A binder for this site had to meet greasy and polar chemistry side by side. The target, a HigA2-like helix-turn-helix domain-containing protein from Pseudomonadota, presented hydrophobic side chains on short helices, interspersed with loops and charged groups. The starting design was a 93-residue helical minibinder that faced this surface with its first and second helices. All structures and binding effects described here were computed, and none was measured in a laboratory.

Target sequence: MIEIEEGSKNVYADLGMADAGDMILKAQLVTKIGELIERRKWSKPQVADALDIPQSELSHILCGHFRSMSKAKMLDYLTKLEET

Starting binder sequence: SEARRRRRTAARFLIVRLNGIANDVQRFLERFAREDSDAERREARVLRVQILDILFYMDEIADRFPEEFREPLDEARRQFSEVLRALEALERQ

Predicted starting complex, target first:
């Protein structure tokens, strides 16, 4: 289970979004994925191969286009990368 | 019309909230510059992702945004871009 940081700023709540709680969780998961990639100094092709997705899809997610992704899919990606 | 009035009211509220968020992040950055910590560095990383998402959102709504508020929306986008660059700079430290 991905831990939500207590006291974290939730920009979505400030905007009054109904799904703010869901969106901050997704933002936290995307952050963890990016941190892992940076810490391990993996290239984009290496990550795309490990996740079995196109590089364009990976770039899409990392550029902030993650709203439509499920949290389950994000957790699957994080698990796969942690096992690599 | 009433529908037009509603759209203008909603647009005004969104602009106010966007400007408030930009100001909040700027204050966070000023505090961070004086005294960073692991907790604040982690918050900065999550803020960066949130700001990226909201920049995308502003781009998605730009074509439908009331014309008289397009300049304020562009200004908010520029402010978000500025704080994004500052947040990215923190990650390089």
């Amino acid at each position: 289970m991905i831990e939500i940081e207590e006291g974290s700023k939730n920009v979505y709540a400030d905007l009054g979004m109904a799904d703010a709680g869901d969106m901050i969780l997704k933002a936290q998961l995307v952050t963890k994925i990016g941190e892992l990639i940076e810490r391990r100094k993996w290239s984009k092709p290496q990550v795309a191969d490990a996740l079995d997705i196109p590089q364009s899809e990976l770039s899409h997610i990392l550029c902030g286009h993650f709203r439509s992704m499920s949290k389950a899919k994000m957790l699957d990606y994080l698990t796969k990368l942690e096992e690599t | 019309s009433e529908a037009r009035r509603r759209r203008r009211t909603a647009a005004r509220f969104l602009i106010v909230r966007l400007n408030g968020i930009a100001n909040d992040v700027q204050r966070f950055l000023e505090r961070f510059a004086r005294e960073d910590s692991d907790a604040e560095r982690r918050e900065a990383r999550v803020l960066r992702v949130q700001i990226l998402d909201i920049l995308f959102y502003m781009d998605e709504i730009a074509d439908r945004f009331p014309e008289e508020f397009r300049e304020p929306l562009d200004e908010a986008r520029r402010q978000f871009s500025e704080v994004l660059r500052a947040l990215e700079a923190l990650e390089r430290q």

Each candidate carried substitutions in the binder and was compared with the incumbent, the best design up to that point.

The first candidate, E43R with L52F, ranked worse than the starting design. Both positions lay on helix 2, and position 43 only grazed the target before and after. Binder Leu52 had brushed target Leu62, Cys63 and Gly64, whereas Phe52 packed against Cys63 and His65, and binder Arg48 gained a hydrogen bond to the Cys63 backbone. These added contacts did not explain the decline, and neither substitution could be blamed alone.

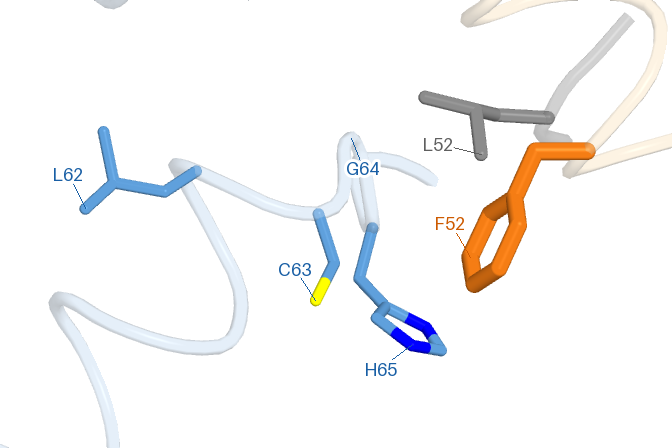
L52F beside target Leu62, Cys63, Gly64 and His65, with the old side chain gray, the new one orange and target residues blue. Throughout, dashed lines are the polar contacts of just the one model drawn; a bond that most other predictions lack is treated as absent in the text.

D24L, on helix 1, left the ranking about the same. Binder Asp24 had formed a salt bridge with target Lys9 while sitting near the like charge of target Asp14. Leucine gave up both the attraction and the repulsion and rested against Lys9, so the effects may have cancelled. Binder Arg45 also gained a salt bridge to target Glu38.

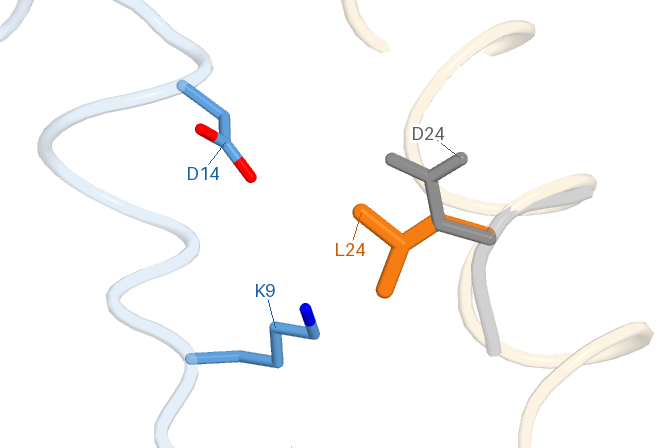
D24L with target Lys9 and Asp14.

Together, R42E and V46A were predicted to weaken binding greatly. On helix 2, binder Arg42 had paired with target Glu5, and Val46 had packed on target Gln28 and Thr31. Glu42 barely reached target Glu35, and Ala46 only skimmed Thr31. The candidate had put a negative charge near acidic residues and removed hydrophobic packing, and either could have been costly.

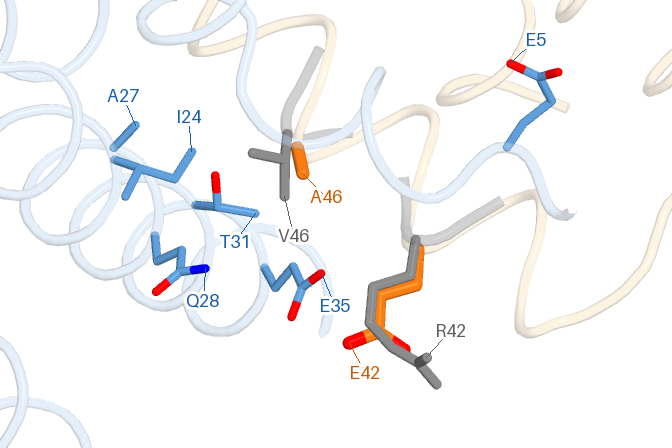
V46A and R42E among target Glu5, Ile24, Ala27, Gln28, Thr31 and Glu35.

Combining R17P with I54A gave a candidate that ranked lower. Proline on helix 1 still touched target Leu15 but lost the hydrogen bond that binder Arg17 had made to its backbone. On helix 2, Ile54 had covered target Val11, Tyr12 and Leu15, while alanine made no lasting contact. Uncovering that hydrophobic patch was a plausible cause, as was proline's tendency to disrupt helices.

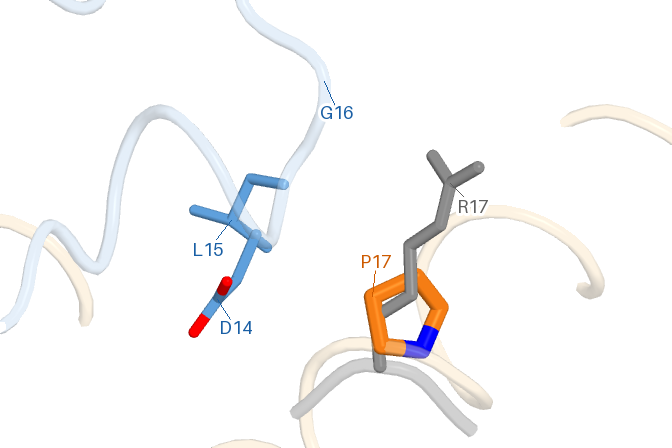
R17P near target Asp14, Leu15 and Gly16.

E43K with E91T made no appreciable difference to predicted binding. Binder position 43 stayed at the fringe, with lysine just reaching target Gly7. On helix 3, Thr91 removed a like-charge approach to target Glu38, and elsewhere binder Glu60 gained a salt bridge with target Arg67. These peripheral adjustments of charge apparently counted for little.

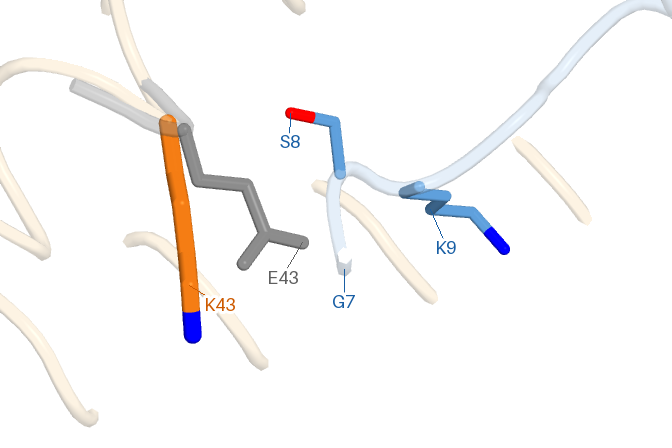
E43K beside target Gly7, Ser8 and Lys9.

The pair Q50N and D53E, both on helix 2, was predicted to diminish binding. Binder Gln50 had hydrogen-bonded to the backbone of target Lys9 and Val11 and packed on Val11, Tyr12 and Ile24. The shorter asparagine lost those bonds and the Ile24 contact, bonding to Tyr12 instead. Glu53 kept Asp53's salt bridge to target Arg67 and reached Met23 and Gly64, but lacked its hydrogen bond to Tyr12. This candidate alone could not separate the two effects.

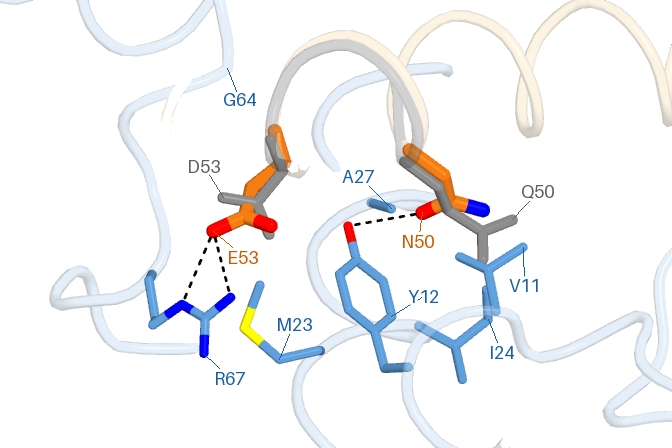
D53E and Q50N with target Val11, Tyr12, Met23, Ile24, Ala27, Gly64 and Arg67.

With R45I and D53I, the design ranked far worse. Binder Arg45, on helix 2, had formed a salt bridge with target Glu35, and Asp53 had engaged target Tyr12 and Arg67 through its carboxylate. Isoleucine could supply none of this polar chemistry. The variant could not be placed reliably on the target, so its contacts remained unknown.

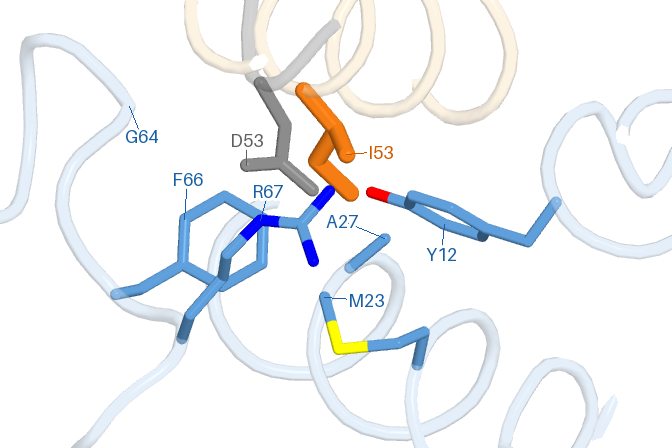
D53I, laid onto the earlier design's pose, with target Tyr12, Met23, Ala27, Gly64, Phe66 and Arg67.

Q50L by itself was predicted to weaken binding sharply. Leucine retained the packing on target Val11, Tyr12 and Ile24 and added Ala27, but could not hydrogen-bond to the backbone of Lys9 and Val11. Binder Ile54 also lost contact with Tyr12. Covering backbone polar groups without offering them a partner is generally unfavorable, and that may have contributed here.

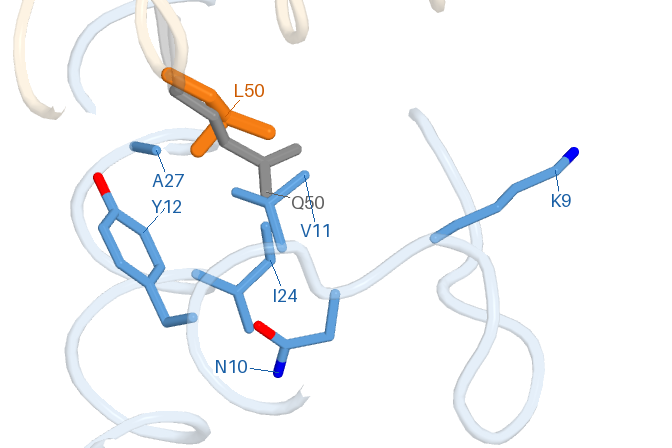
Q50L among target Lys9, Asn10, Val11, Tyr12, Ile24 and Ala27.

V46L with Q50I ranked about level with the incumbent. Binder Ile50 packed on target Val11, Tyr12 and Ile24 without glutamine's hydrogen bonds, while Leu46 kept Gln28 and Thr31 and extended to target Ile2 and Ala27. Binder Arg17, Ile21 and Ile54 each gave up some contact. The backbone bonds from position 50 were therefore not indispensable: Leu46 may have compensated, or isoleucine may have fitted better than leucine.

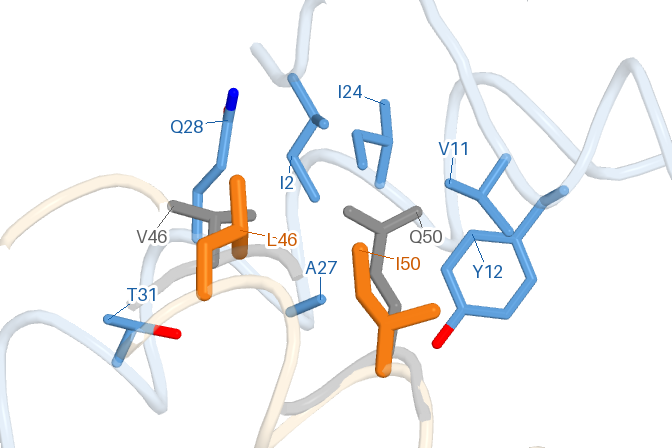
Q50I and V46L with target Ile2, Val11, Tyr12, Ile24, Ala27, Gln28 and Thr31.

A candidate carrying L47W and F56L ranked lower. Both helix 2 positions kept their partners and broadened their contact, Trp47 adding target Val11 to Lys9 and Leu56 adding target Gly64 to His65. Binder Gln50 stopped packing on Tyr12, however, and Arg17 shifted its backbone bond from target Leu15 to Asp14. With new polar contacts also forming at target Arg67, no clear cause emerged.

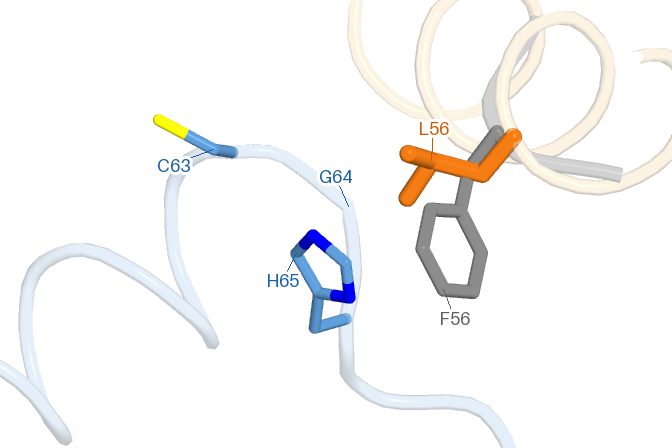
F56L beside target Cys63, Gly64 and His65.

R42N left predicted binding essentially unchanged. Asparagine lost binder Arg42's salt bridge with target Glu5 and found no stable partner, so that bridge seemed dispensable. The earlier drop with R42E and V46A thus more likely came from the small alanine, the introduced negative charge, or both.

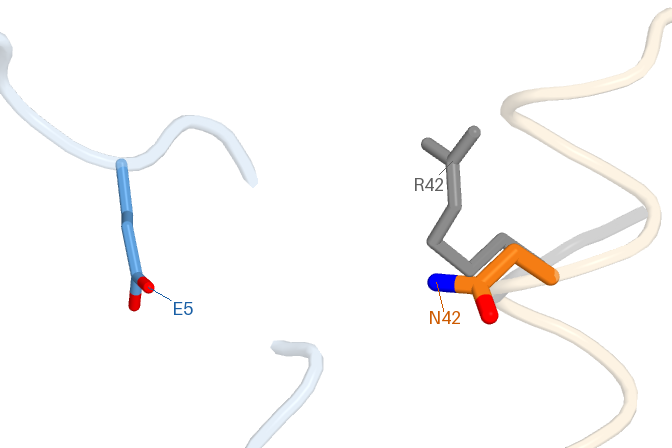
R42N with target Glu5.

V46L paired with L52A was predicted to strengthen binding, and this candidate replaced the starting design as the incumbent. Where valine had touched target Gln28 and Thr31, binder Leu46 lay across Ile24, Ala27 and Gln28, a more hydrophobic stretch of the same helix. Ala52 only brushed target Cys63 and Gly64. Binder Arg45 moved its salt bridge from target Glu35 to Glu38, and Arg48 bonded to the Leu62 backbone. Better filling at 46 and less bulk at 52 were both plausible, but the credit belonged to the pair.

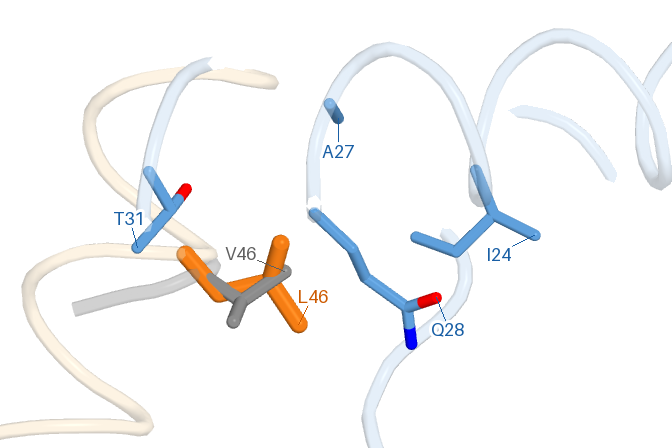
V46L against target Ile24, Ala27, Gln28 and Thr31.

Added to that design, D53E ranked higher and became the incumbent. Like aspartate, binder Glu53 hydrogen-bonded to target Tyr12, formed a salt bridge with Arg67 and packed on Tyr12 and Phe66. With its extra methylene it also packed on Met23, Gly64 and Arg67. Binder Ile54 gained contact with target Val11 and Tyr57 with Arg67, although Arg48 lost its backbone bond. The longer acid seemed to fill more space while keeping its polar partners. Its earlier decline alongside Q50N may have reflected the asparagine, which had taken over the bond to Tyr12, or the different background.

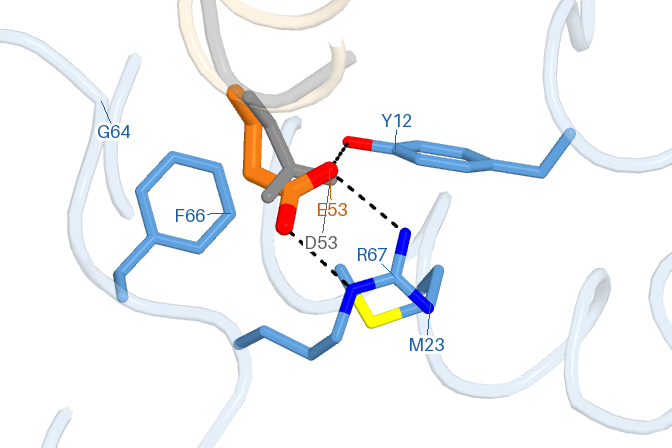
D53E with target Tyr12, Met23, Gly64, Phe66 and Arg67.

L46E with the reversion E53D was predicted to diminish binding. Binder Glu46 left target Ile24, Ala27 and Gln28 and touched only Thr31, as might be expected of a charge offered a largely nonpolar patch. Asp53 kept its polar bonds but no longer reached target Met23 or Gly64, and binder Tyr57 lost Arg67. Both substitutions reduced packing, and both may have contributed.

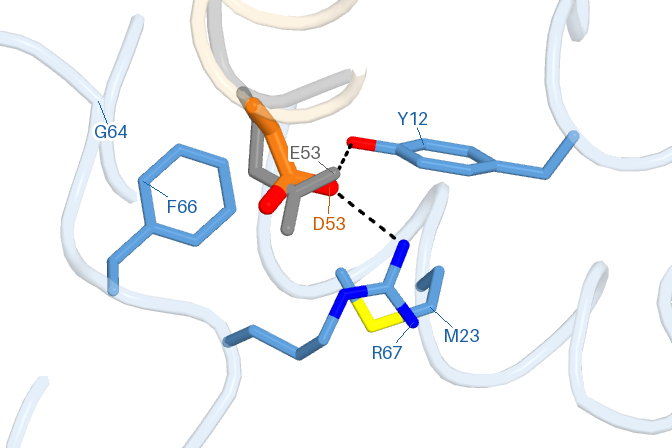
E53D with target Tyr12, Met23, Gly64, Phe66 and Arg67.

On its own, A52I ranked worse than the incumbent. Isoleucine, like alanine, scarcely touched target Cys63 and Gly64, yet binder Arg45 lost its hold on target Thr31 and Glu38, and Glu53 lost Gly64. Bulk at position 52 may have disturbed the seating of helix 2, a reading consistent with the earlier leucine and phenylalanine variants.

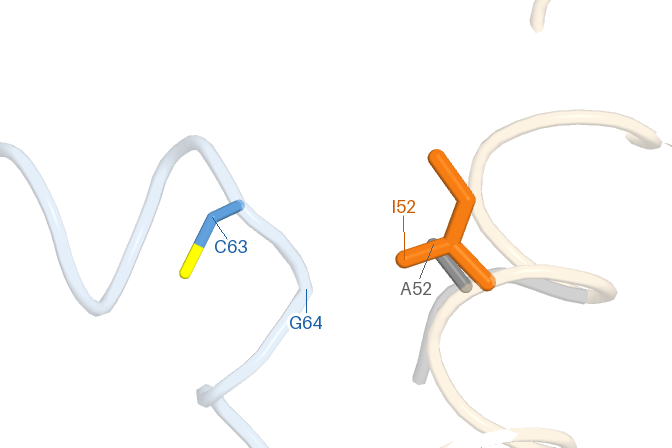
A52I beside target Cys63 and Gly64.

Q50W with F56H was predicted to weaken binding severely. Binder Trp50 lost glutamine's backbone hydrogen bonds and its packing on target Tyr12 and Ile24, keeping only Val11, while Leu46 also lost Ile24. His56, replacing a phenylalanine that had packed on target Cys63, Gly64 and His65, hydrogen-bonded to His65 and the Cys63 backbone. The indole was probably too large for its site, although a cost from histidine could not be excluded.

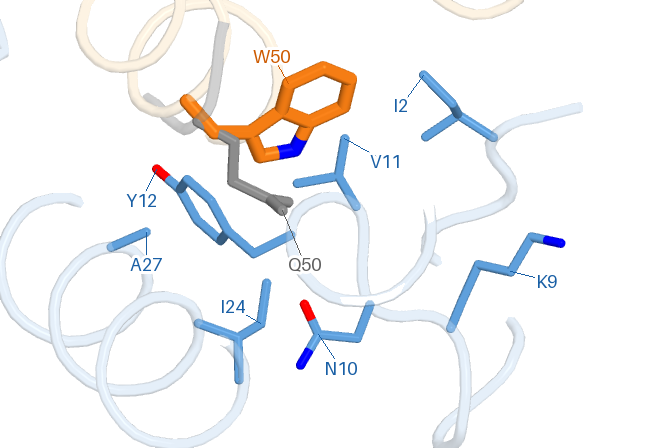
Q50W among target Ile2, Lys9, Asn10, Val11, Tyr12, Ile24 and Ala27.

The best design overall carried V46L, L52A and D53E. It ranked better than the starting design, and its interface was predicted with confidence.

Final binder sequence: SEARRRRRTAARFLIVRLNGIANDVQRFLERFAREDSDAERREARLLRVQIAEILFYMDEIADRFPEEFREPLDEARRQFSEVLRALEALERQ

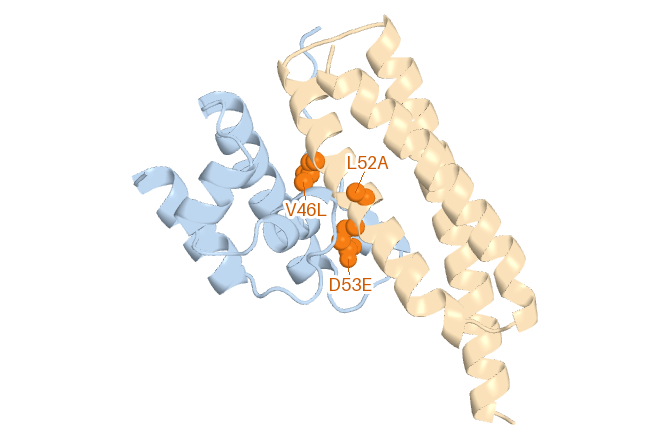
The whole final complex, with the target pale blue, the binder pale orange and the side chains that differ from the start as orange spheres.

The predictions favored a binder whose second helix carried most of the interface. They favored leucine at binder position 46 against target Ile24 and Ala27, glutamine at 50 to satisfy the backbone of target Lys9 and Val11, and glutamate at 53 to join target Tyr12 and Arg67 while packing on Met23. A small side chain suited position 52. Binder Ile54, with Leu18 and Ile21 from helix 1, covered the hydrophobic patch around target Val11 and Leu15. Binder Arg45 faced the target's acidic helix, with Val49 and Phe56 packing along the same helix 2 face, though none of these roles was tested in isolation. Binder positions 24, 42, 43 and 91 each tolerated some change.

The clearest things to avoid were leucine at binder position 50 and isoleucine at 52, each predicted to weaken binding on its own. Paired substitutions also argued, less directly, against alanine or glutamate at 46, asparagine or tryptophan at 50, removing the charges at 45 and 53 together, and combining proline at 17 with alanine at 54.